Side-chain changes in a minibinder against a Subtercola boreus protein

The target is an aldehyde dehydrogenase domain-containing protein from Subtercola boreus, possibly a single domain of it.

Target sequence: MWRQTSASHLKATFRRIASLLLTNLHGDTAAAEFESFAHTSTELGESSTAVILGQLVISTPRPVGTALIVSAPSCDPRTVVENVAAALAARNCVELALFEQPEPALAAMIEALRQALPTGVFRVLSEQTGWGGRGPETAIVILTPDHSFLNDQPWVRSDATSNRRALISFYSRFENVPVLL

Starting minibinder: SSNPRYFRFSNFSKNKKKGKELDKKLNEAGGDKKKVRELIEEIKKEIKETDDKSLIEDLKFIVFVIRIIFL

Co-folded model of the target and the binder:
Amino acid sequence: MWRQTSASHLKATFRRIASLLLTNLHGDTAAAEFESFAHTSTELGESSTAVILGQLVISTPRPVGTALIVSAPSCDPRTVVENVAAALAARNCVELALFEQPEPALAAMIEALRQALPTGVFRVLSEQTGWGGRGPETAIVILTPDHSFLNDQPWVRSDATSNRRALISFYSRFENVPVLL
Amino acid sequence: SSNPRYFRFSNFSKNKKKGKELDKKLNEAGGDKKKVRELIEEIKKEIKETDDKSLIEDLKFIVFVIRIIFL
């Protein structure tokens, strides 16, 4: 369902999330992030042409399935918000595992997402929540204060937040089809 | 088409020696949930016996990660 959402529906959903966040005392920063990702989302899911190993390919971004995002101690709430937004913009379902109680800004995001997203798209896990079985298409991301790890692969975060397309791509897999002449 | 997942606590653990030790034990469990639960109890025992607050925090987070990912 969410995996197949249209670009227009994704944009409208993110703008609704931003709107809900603006009614929350602690929601302004997260609202800006979701509005920025809504603006970026008009180009999401489109195929593009690339040259890979000397081969012309048509490259199509696809969701991984589910992004399981695990927040380590002392991780900046803004980093968590950006990663959740990017994973959703890549059309993944998101499961957010919080080791610590969420700070007010992060709690505001959680409330807005529960309201705006269809059932099963976003879930918060705690140490009391059992994992009833991991789906075969789950990317595991560990967020620490300095690094992001995808399936135990390090990925160094940039302090520049202008590259939202790169973060969405981090949460995507790419279908590459050779163009043969 | 199954992609093997490997997971290394040594990549984000403050205590690298402890992280590598836990990586080995988790790999030896081989996805057996009973062995994973036994590993968790071993770590909880270490938490109770250790007074290094930084190590305690690392071990608690590792238990959390194990429960979320492997159970």

Every structure and binding effect described here is a computational prediction, not a measurement.

Variant 1 makes the changes R8K, F61M and I69Y in the starting design, the first parent. Binder loop residue Arg8 forms a backbone hydrogen bond with target Asp152. On the binder's third helix, Phe61 rests against target Val70, Ser71, Ala72, Pro73, Phe99 and Ile142, and Ile69 meets target Ile140. Predicted affinity falls sharply. No reliable pose emerges, so the cause is uncertain, though flexible methionine may cover this broad patch less well than a ring.

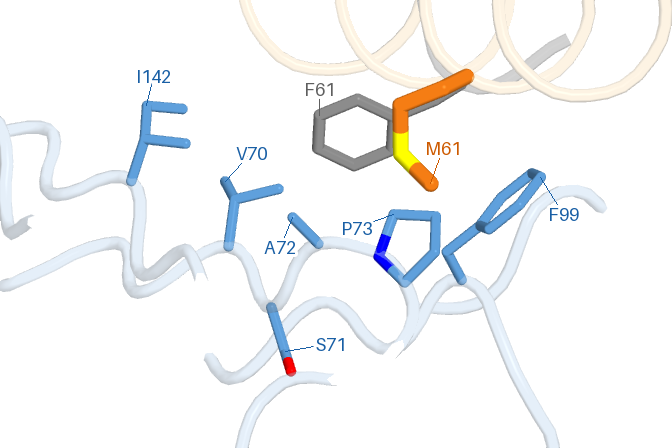
F61M laid onto the parent's pose near target Val70, Pro73 and Phe99, with the old side chain gray, the new one orange and target residues blue. Throughout, dashed lines are the polar contacts of just the one model drawn; the text follows the consensus of the predictions, so the two can differ.

Variant 2 changes the same phenylalanine through F61L, together with F70W and L71M. Binder Phe70 has no lasting contact, and terminal Leu71 only grazes target Trp131. Computed binding goes down. Leu61 keeps just target Ala72, while the other new residues add nothing. The smaller side chain probably leaves much of the patch uncovered.

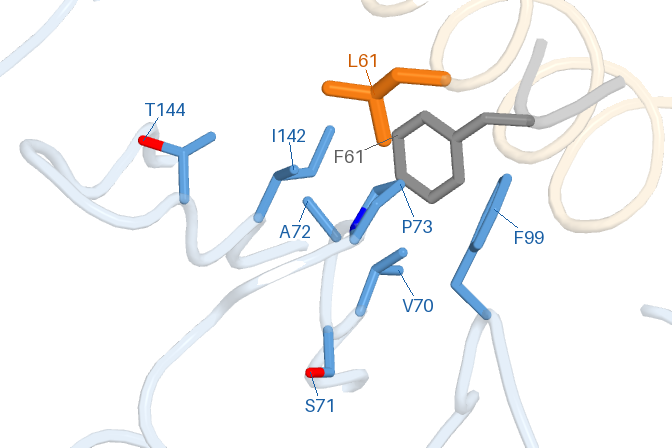
F61L beside target Val70, Ala72, Pro73 and Phe99.

Variant 3 combines F12I, F64L and L71I. Binder loop residue Phe12 lies against target Thr144 and Phe149, while Phe64, on the third helix, spans target Val70, Ala97, Leu98, Phe99, Ser126 and Glu127. The result is a large fall in predicted affinity. The pose is too uncertain to interpret, although shrinking two interface rings at once could remove substantial packing.

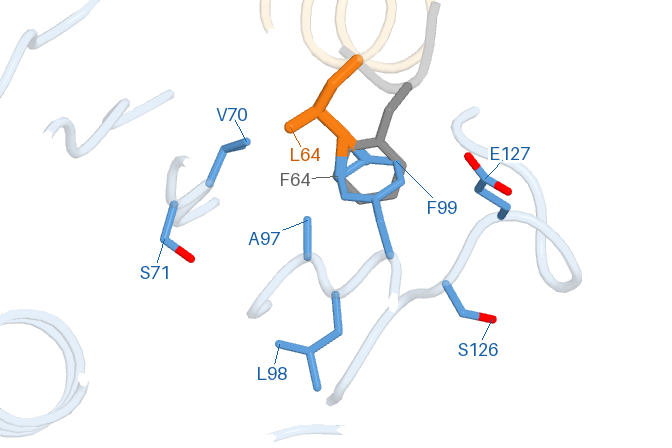
F64L with target Val70, Ala97, Leu98 and Phe99.

Variant 4 carries R5Q, F64M and I68G. Besides Phe64, it replaces binder Arg5, a loop residue brushing target Asn151, and helical Ile68, which packs against target Leu68 and Leu125. Predicted affinity falls. The binder shifts, with Met64 against target Ala97, Leu98, Phe99 and Trp131, and Gly68 forming backbone hydrogen bonds with target Trp131 and Gly132. These bonds may not repay the loss of isoleucine's nonpolar bulk, though no change is tested alone.

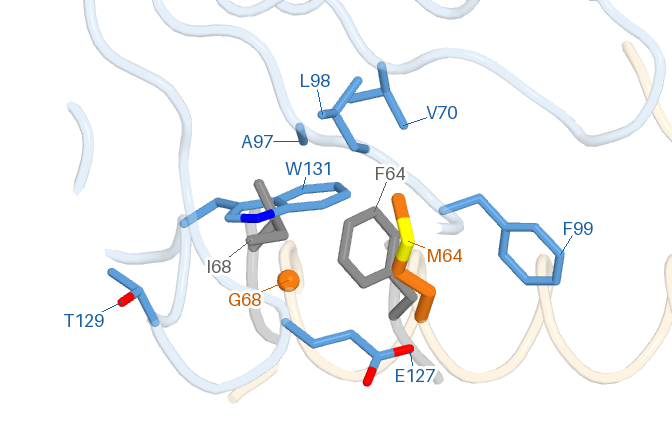
F64M and I68G near target Ala97, Phe99 and Trp131.

Variant 5 introduces F7V, F64W and I69F, replacing the loop ring that touches target Ile142, the ring beside target Phe99 and the isoleucine on target Ile140. Computed binding goes down. Binder Trp64 reaches target Trp131, and binder Phe69 adds target Ile142, but the pose moves and binder Ile68 leaves target Leu68. The larger helix side chains may displace their neighbors.

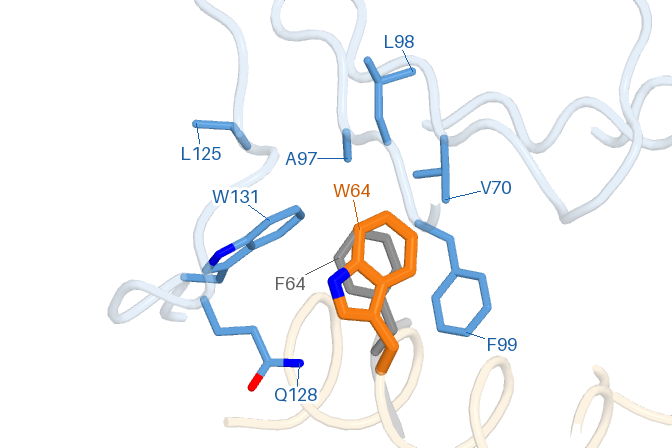
F64W among target Val70, Leu98, Phe99 and Trp131.

In variant 6, R5I, F64D and F70E replace the binder's lightly engaged Arg5, well-packed Phe64 and unengaged Phe70. Predicted affinity falls steeply. Ile5 finds target Arg134 and Ile140, but Asp64 retains only target Phe99. A short, charged side chain probably suits this largely nonpolar surface poorly, since covering a carboxylate strips away its water.

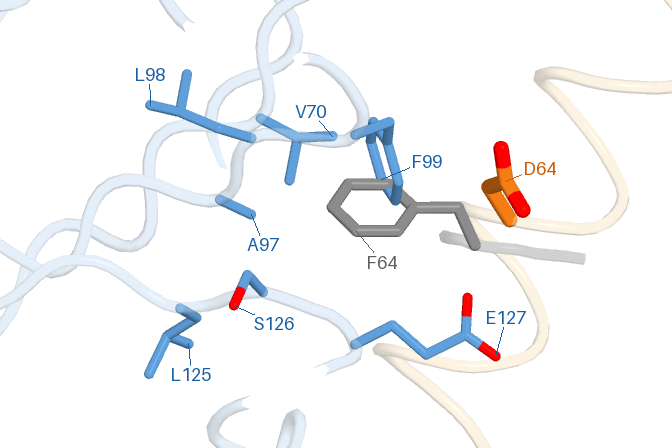
F64D facing target Val70, Ala97, Leu98 and Phe99.

Variant 7 brings together Y6I, F64H and I69T. Binder loop residue Tyr6 skims target Asn151 and Asp152, while the two helix residues pack around target Phe99 and Ile140, respectively. Computed binding goes down a long way. His64 touches only target Phe99, and Thr69 stays on target Ile140. Making both helix positions smaller and more polar likely weakens hydrophobic packing.

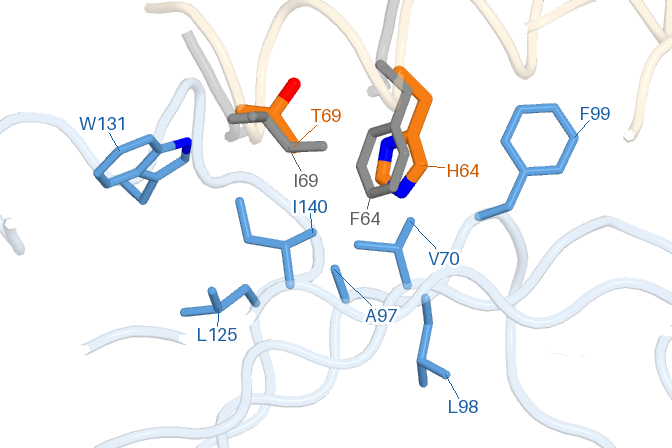
F64H and I69T with target Val70, Phe99 and Ile140.

Variant 8 consists of P4F, E57K and I66L. Binder Pro4, in the loop, and Ile66, on the third helix, make no persistent contact. Glu57, on that helix, touches target Pro73 and sits near the like-charged target Glu100. Predicted affinity is about unchanged. Lys57 forms a salt bridge with target Glu100, and binder Phe4 reaches target Ile140. The new charge pair may gain little because water competes for both partners.

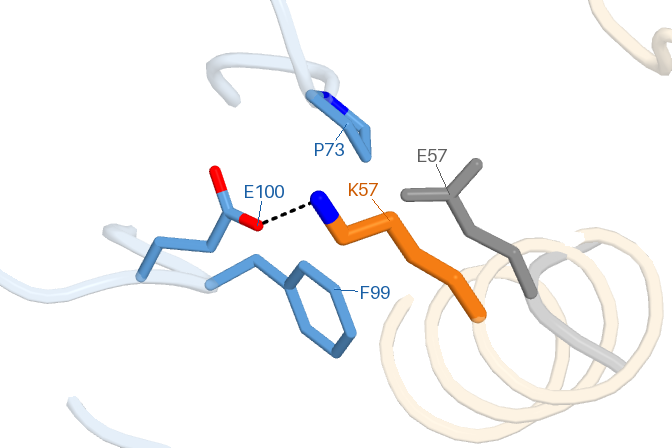
E57K next to target Pro73, Phe99 and Glu100.

Variant 9 joins R8D and N11W to F64L. Binder loop residues Arg8 and Asn11 both hydrogen-bond to target Asp152, Asn11 also touches target Phe149, and Phe64 occupies its site by target Phe99. There is a large drop in computed binding. No dependable pose is available to explain it. Both variants containing Leu64 fare badly, but each carries other changes at the interface.

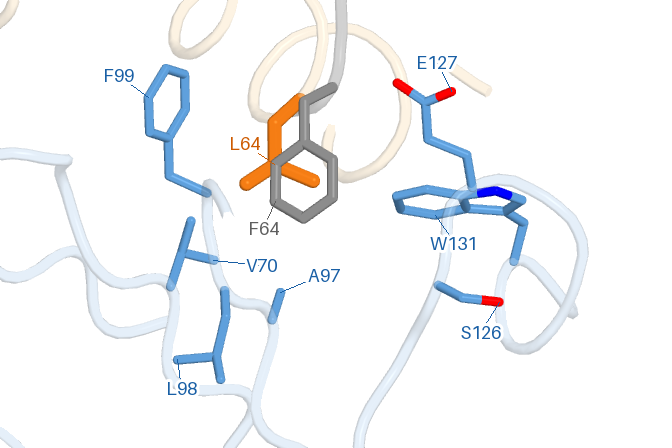
F64L near target Val70, Phe99, Glu127 and Trp131.

Variant 10 alters the loop with Y6A, F7H and R8E, where the parent grazes target Asn151 and packs against target Ile142 and Asp152. Predicted affinity holds roughly steady. Binder His7 and Glu8 make no stable contact, while Ala6 meets target Ile140. The original contacts at positions 7 and 8 therefore seem dispensable, unless the new one offsets their loss.

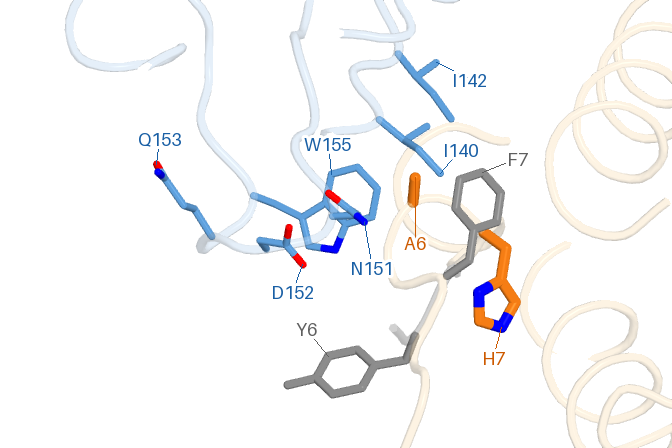
F7H and Y6A near target Ile140, Ile142 and Asp152.

Variant 11 applies Y6R, R8Y and N11M to binder loop residues lying around target Phe149, Asn151 and Asp152. Computed binding stays much the same. Tyr8 rests on target Asp152 and Met11 on target Phe149 and Pro154, but the hydrogen bonds from both positions disappear. Nonpolar packing may roughly replace them.

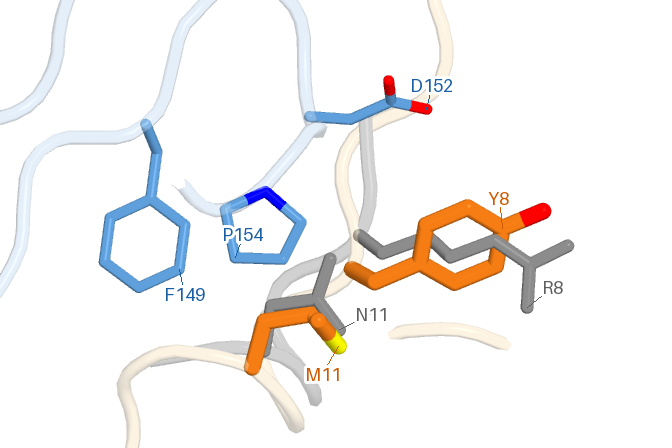
N11M and R8Y beside target Phe149, Asp152 and Pro154.

Variant 12 makes P4Y, E57I and I66L. Of the old binder residues, only Glu57 engages the target, touching Pro73 close to Glu100. Predicted affinity rises, and all three changes pass into a new parent. Ile57 keeps the proline contact without the charge repulsion, while Tyr4 and Leu66 have no steady partner. Lysine also removed that repulsion in variant 8 without a gain, so isoleucine's nonpolar fit may be what matters, although the variants differ at position 4 too.

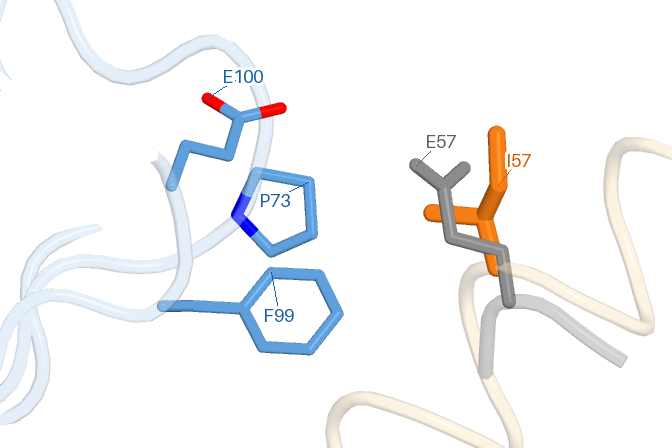
E57I with target Pro73, Phe99 and Glu100.

Variant 13 adds F61I, F64Y and R67E to this parent. The binder's two rings flank target Val70 and Phe99, and Arg67, on the same helix, lightly contacts target Glu127 and Trp131. Computed binding goes down sharply. The model gives no trustworthy pose. Losing the ring at position 61, adding a hydroxyl at 64 and placing an acid near target Glu127 could each contribute.

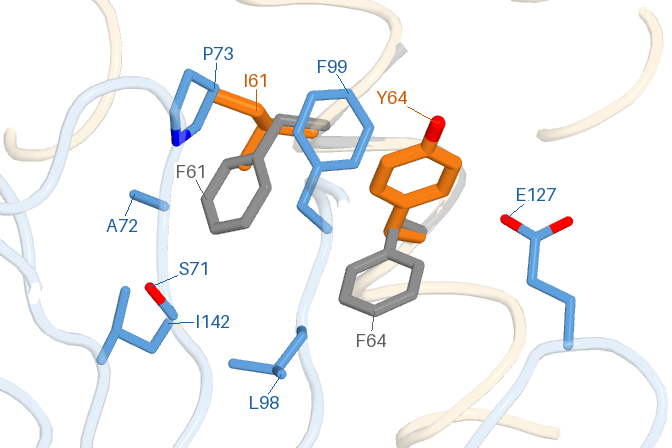
F64Y and F61I laid onto the parent's pose near target Pro73, Phe99 and Glu127.

Variant 14 combines F7L, G19A and F64M. In the parent, Phe7 packs against target Ile140 and Ile142, Gly19 in the first helix has no steady contact, and Phe64 covers target Val70, Ala97, Leu98, Phe99 and Glu127. Computed binding goes up, and this variant becomes the parent. The pose shifts, putting Met64 against target Ala97, Phe99 and Trp131. Binder Leu7 and Tyr4 now meet target Phe149, and binder Tyr6 reaches target Gln153. The repositioned loop may fit better, and alanine may steady its helix. Met64 also appeared in variant 4, where predicted affinity fell, so its value may depend on neighbors such as binder Ile68.

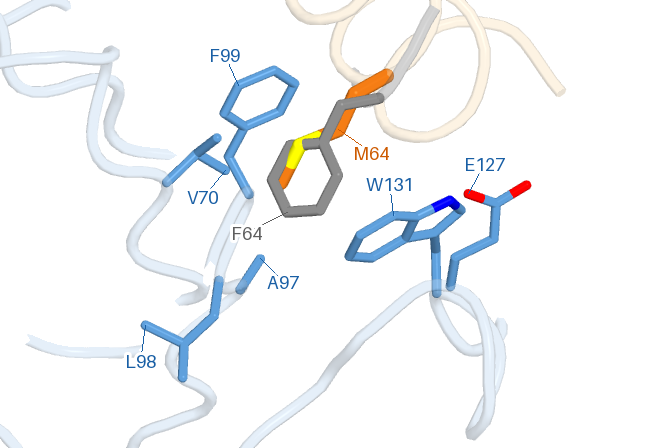
F64M among target Ala97, Phe99 and Trp131.

Variant 15 carries Y4H, R5V and V65W. Binder Tyr4 now lies on target Phe149 and Asn151, Arg5 makes a backbone hydrogen bond with target Asp152, and helical Val65 touches target Ile142. Predicted affinity falls markedly. Trp65 reaches target Phe149 as well, but the pose moves, His4 and Val5 disengage, and the loop loses its hold on target Trp155. The bulky tryptophan may crowd out a loop already weakened by the other changes.

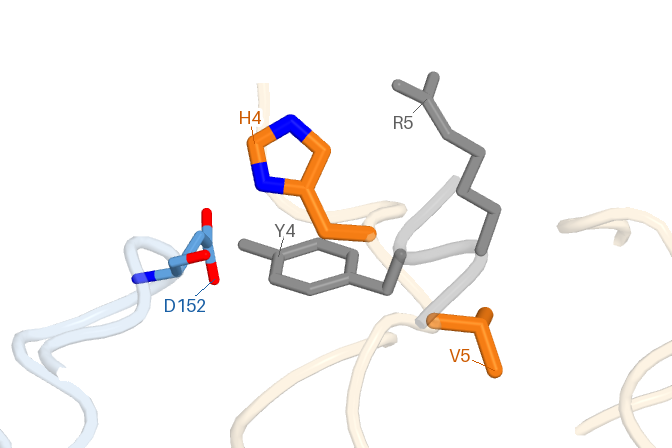
Y4H and R5V near target Asp152, with the parent laid onto the new pose.

Variant 16 introduces R5Q, L7M and F12R. The parent's Arg5 hydrogen-bonds to target Asp152, its Leu7 touches target Phe149, and its Phe12 sits against target Thr144 and Trp155. Computed binding goes down substantially. In a shifted pose, binder Arg12 forms a salt bridge with target Glu100, while binder Tyr4, Tyr6 and Met7 lose contacts held in the parent. The charge pair apparently cannot replace the loop's packing.

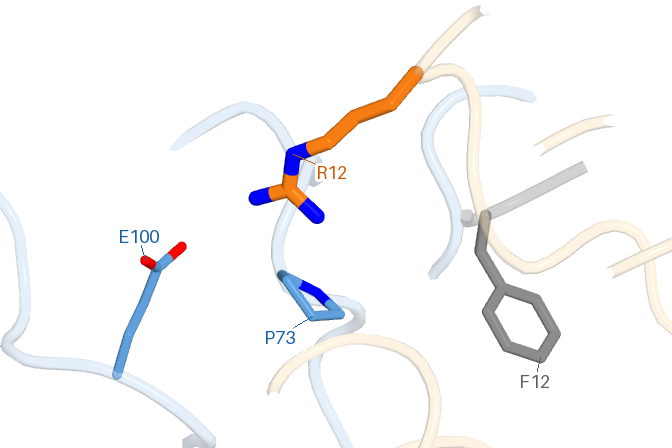
F12R near target Pro73 and Glu100, with the parent laid onto the new pose.

The best design overall is variant 14, which carries P4Y, F7L, G19A, E57I, F64M and I66L. Its predicted affinity is far above that of the starting design, and its interface is modelled with confidence.

Final sequence: SSNYRYLRFSNFSKNKKKAKELDKKLNEAGGDKKKVRELIEEIKKEIKETDDKSLIIDLKFIVMVLRIIFL

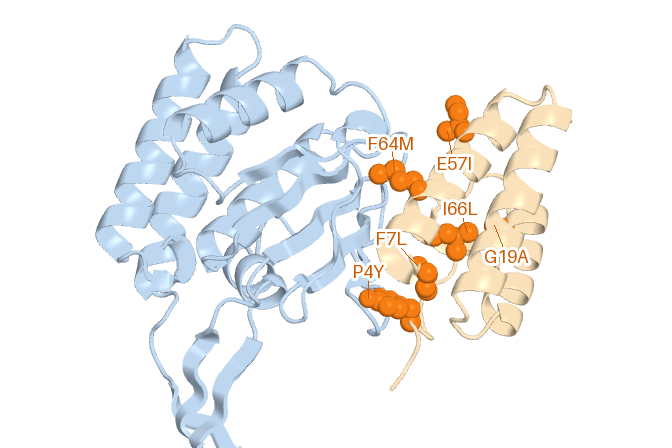
The final complex, with the target pale blue, the binder pale orange and side chains that differ from the start as orange spheres.

The predictions favor a largely nonpolar face on the binder's third helix, though the grouped changes make each position's preference an inference. They favor phenylalanine at 61, over target Val70 to Pro73 and Phe99, and isoleucine at 57, beside target Pro73. Position 64 suits phenylalanine or, in the final setting, methionine reaching target Trp131. Binder Val65, Ile68 and Ile69 supply aliphatic packing around target Ile140 and Ile142, and binder Arg67 pairs with target Glu127. In the loop, the favored arrangement has Tyr4 and Leu7 on target Phe149, Phe12 on target Thr144 and Trp155, and backbone hydrogen bonds from Arg5 and Tyr6 to target Asp152 and Trp155, respectively. The predictions argue against smaller side chains at binder positions 61 and 68, polar ones or leucine at 64, tryptophan at 64 or 65, and trading the loop's packing for a salt bridge.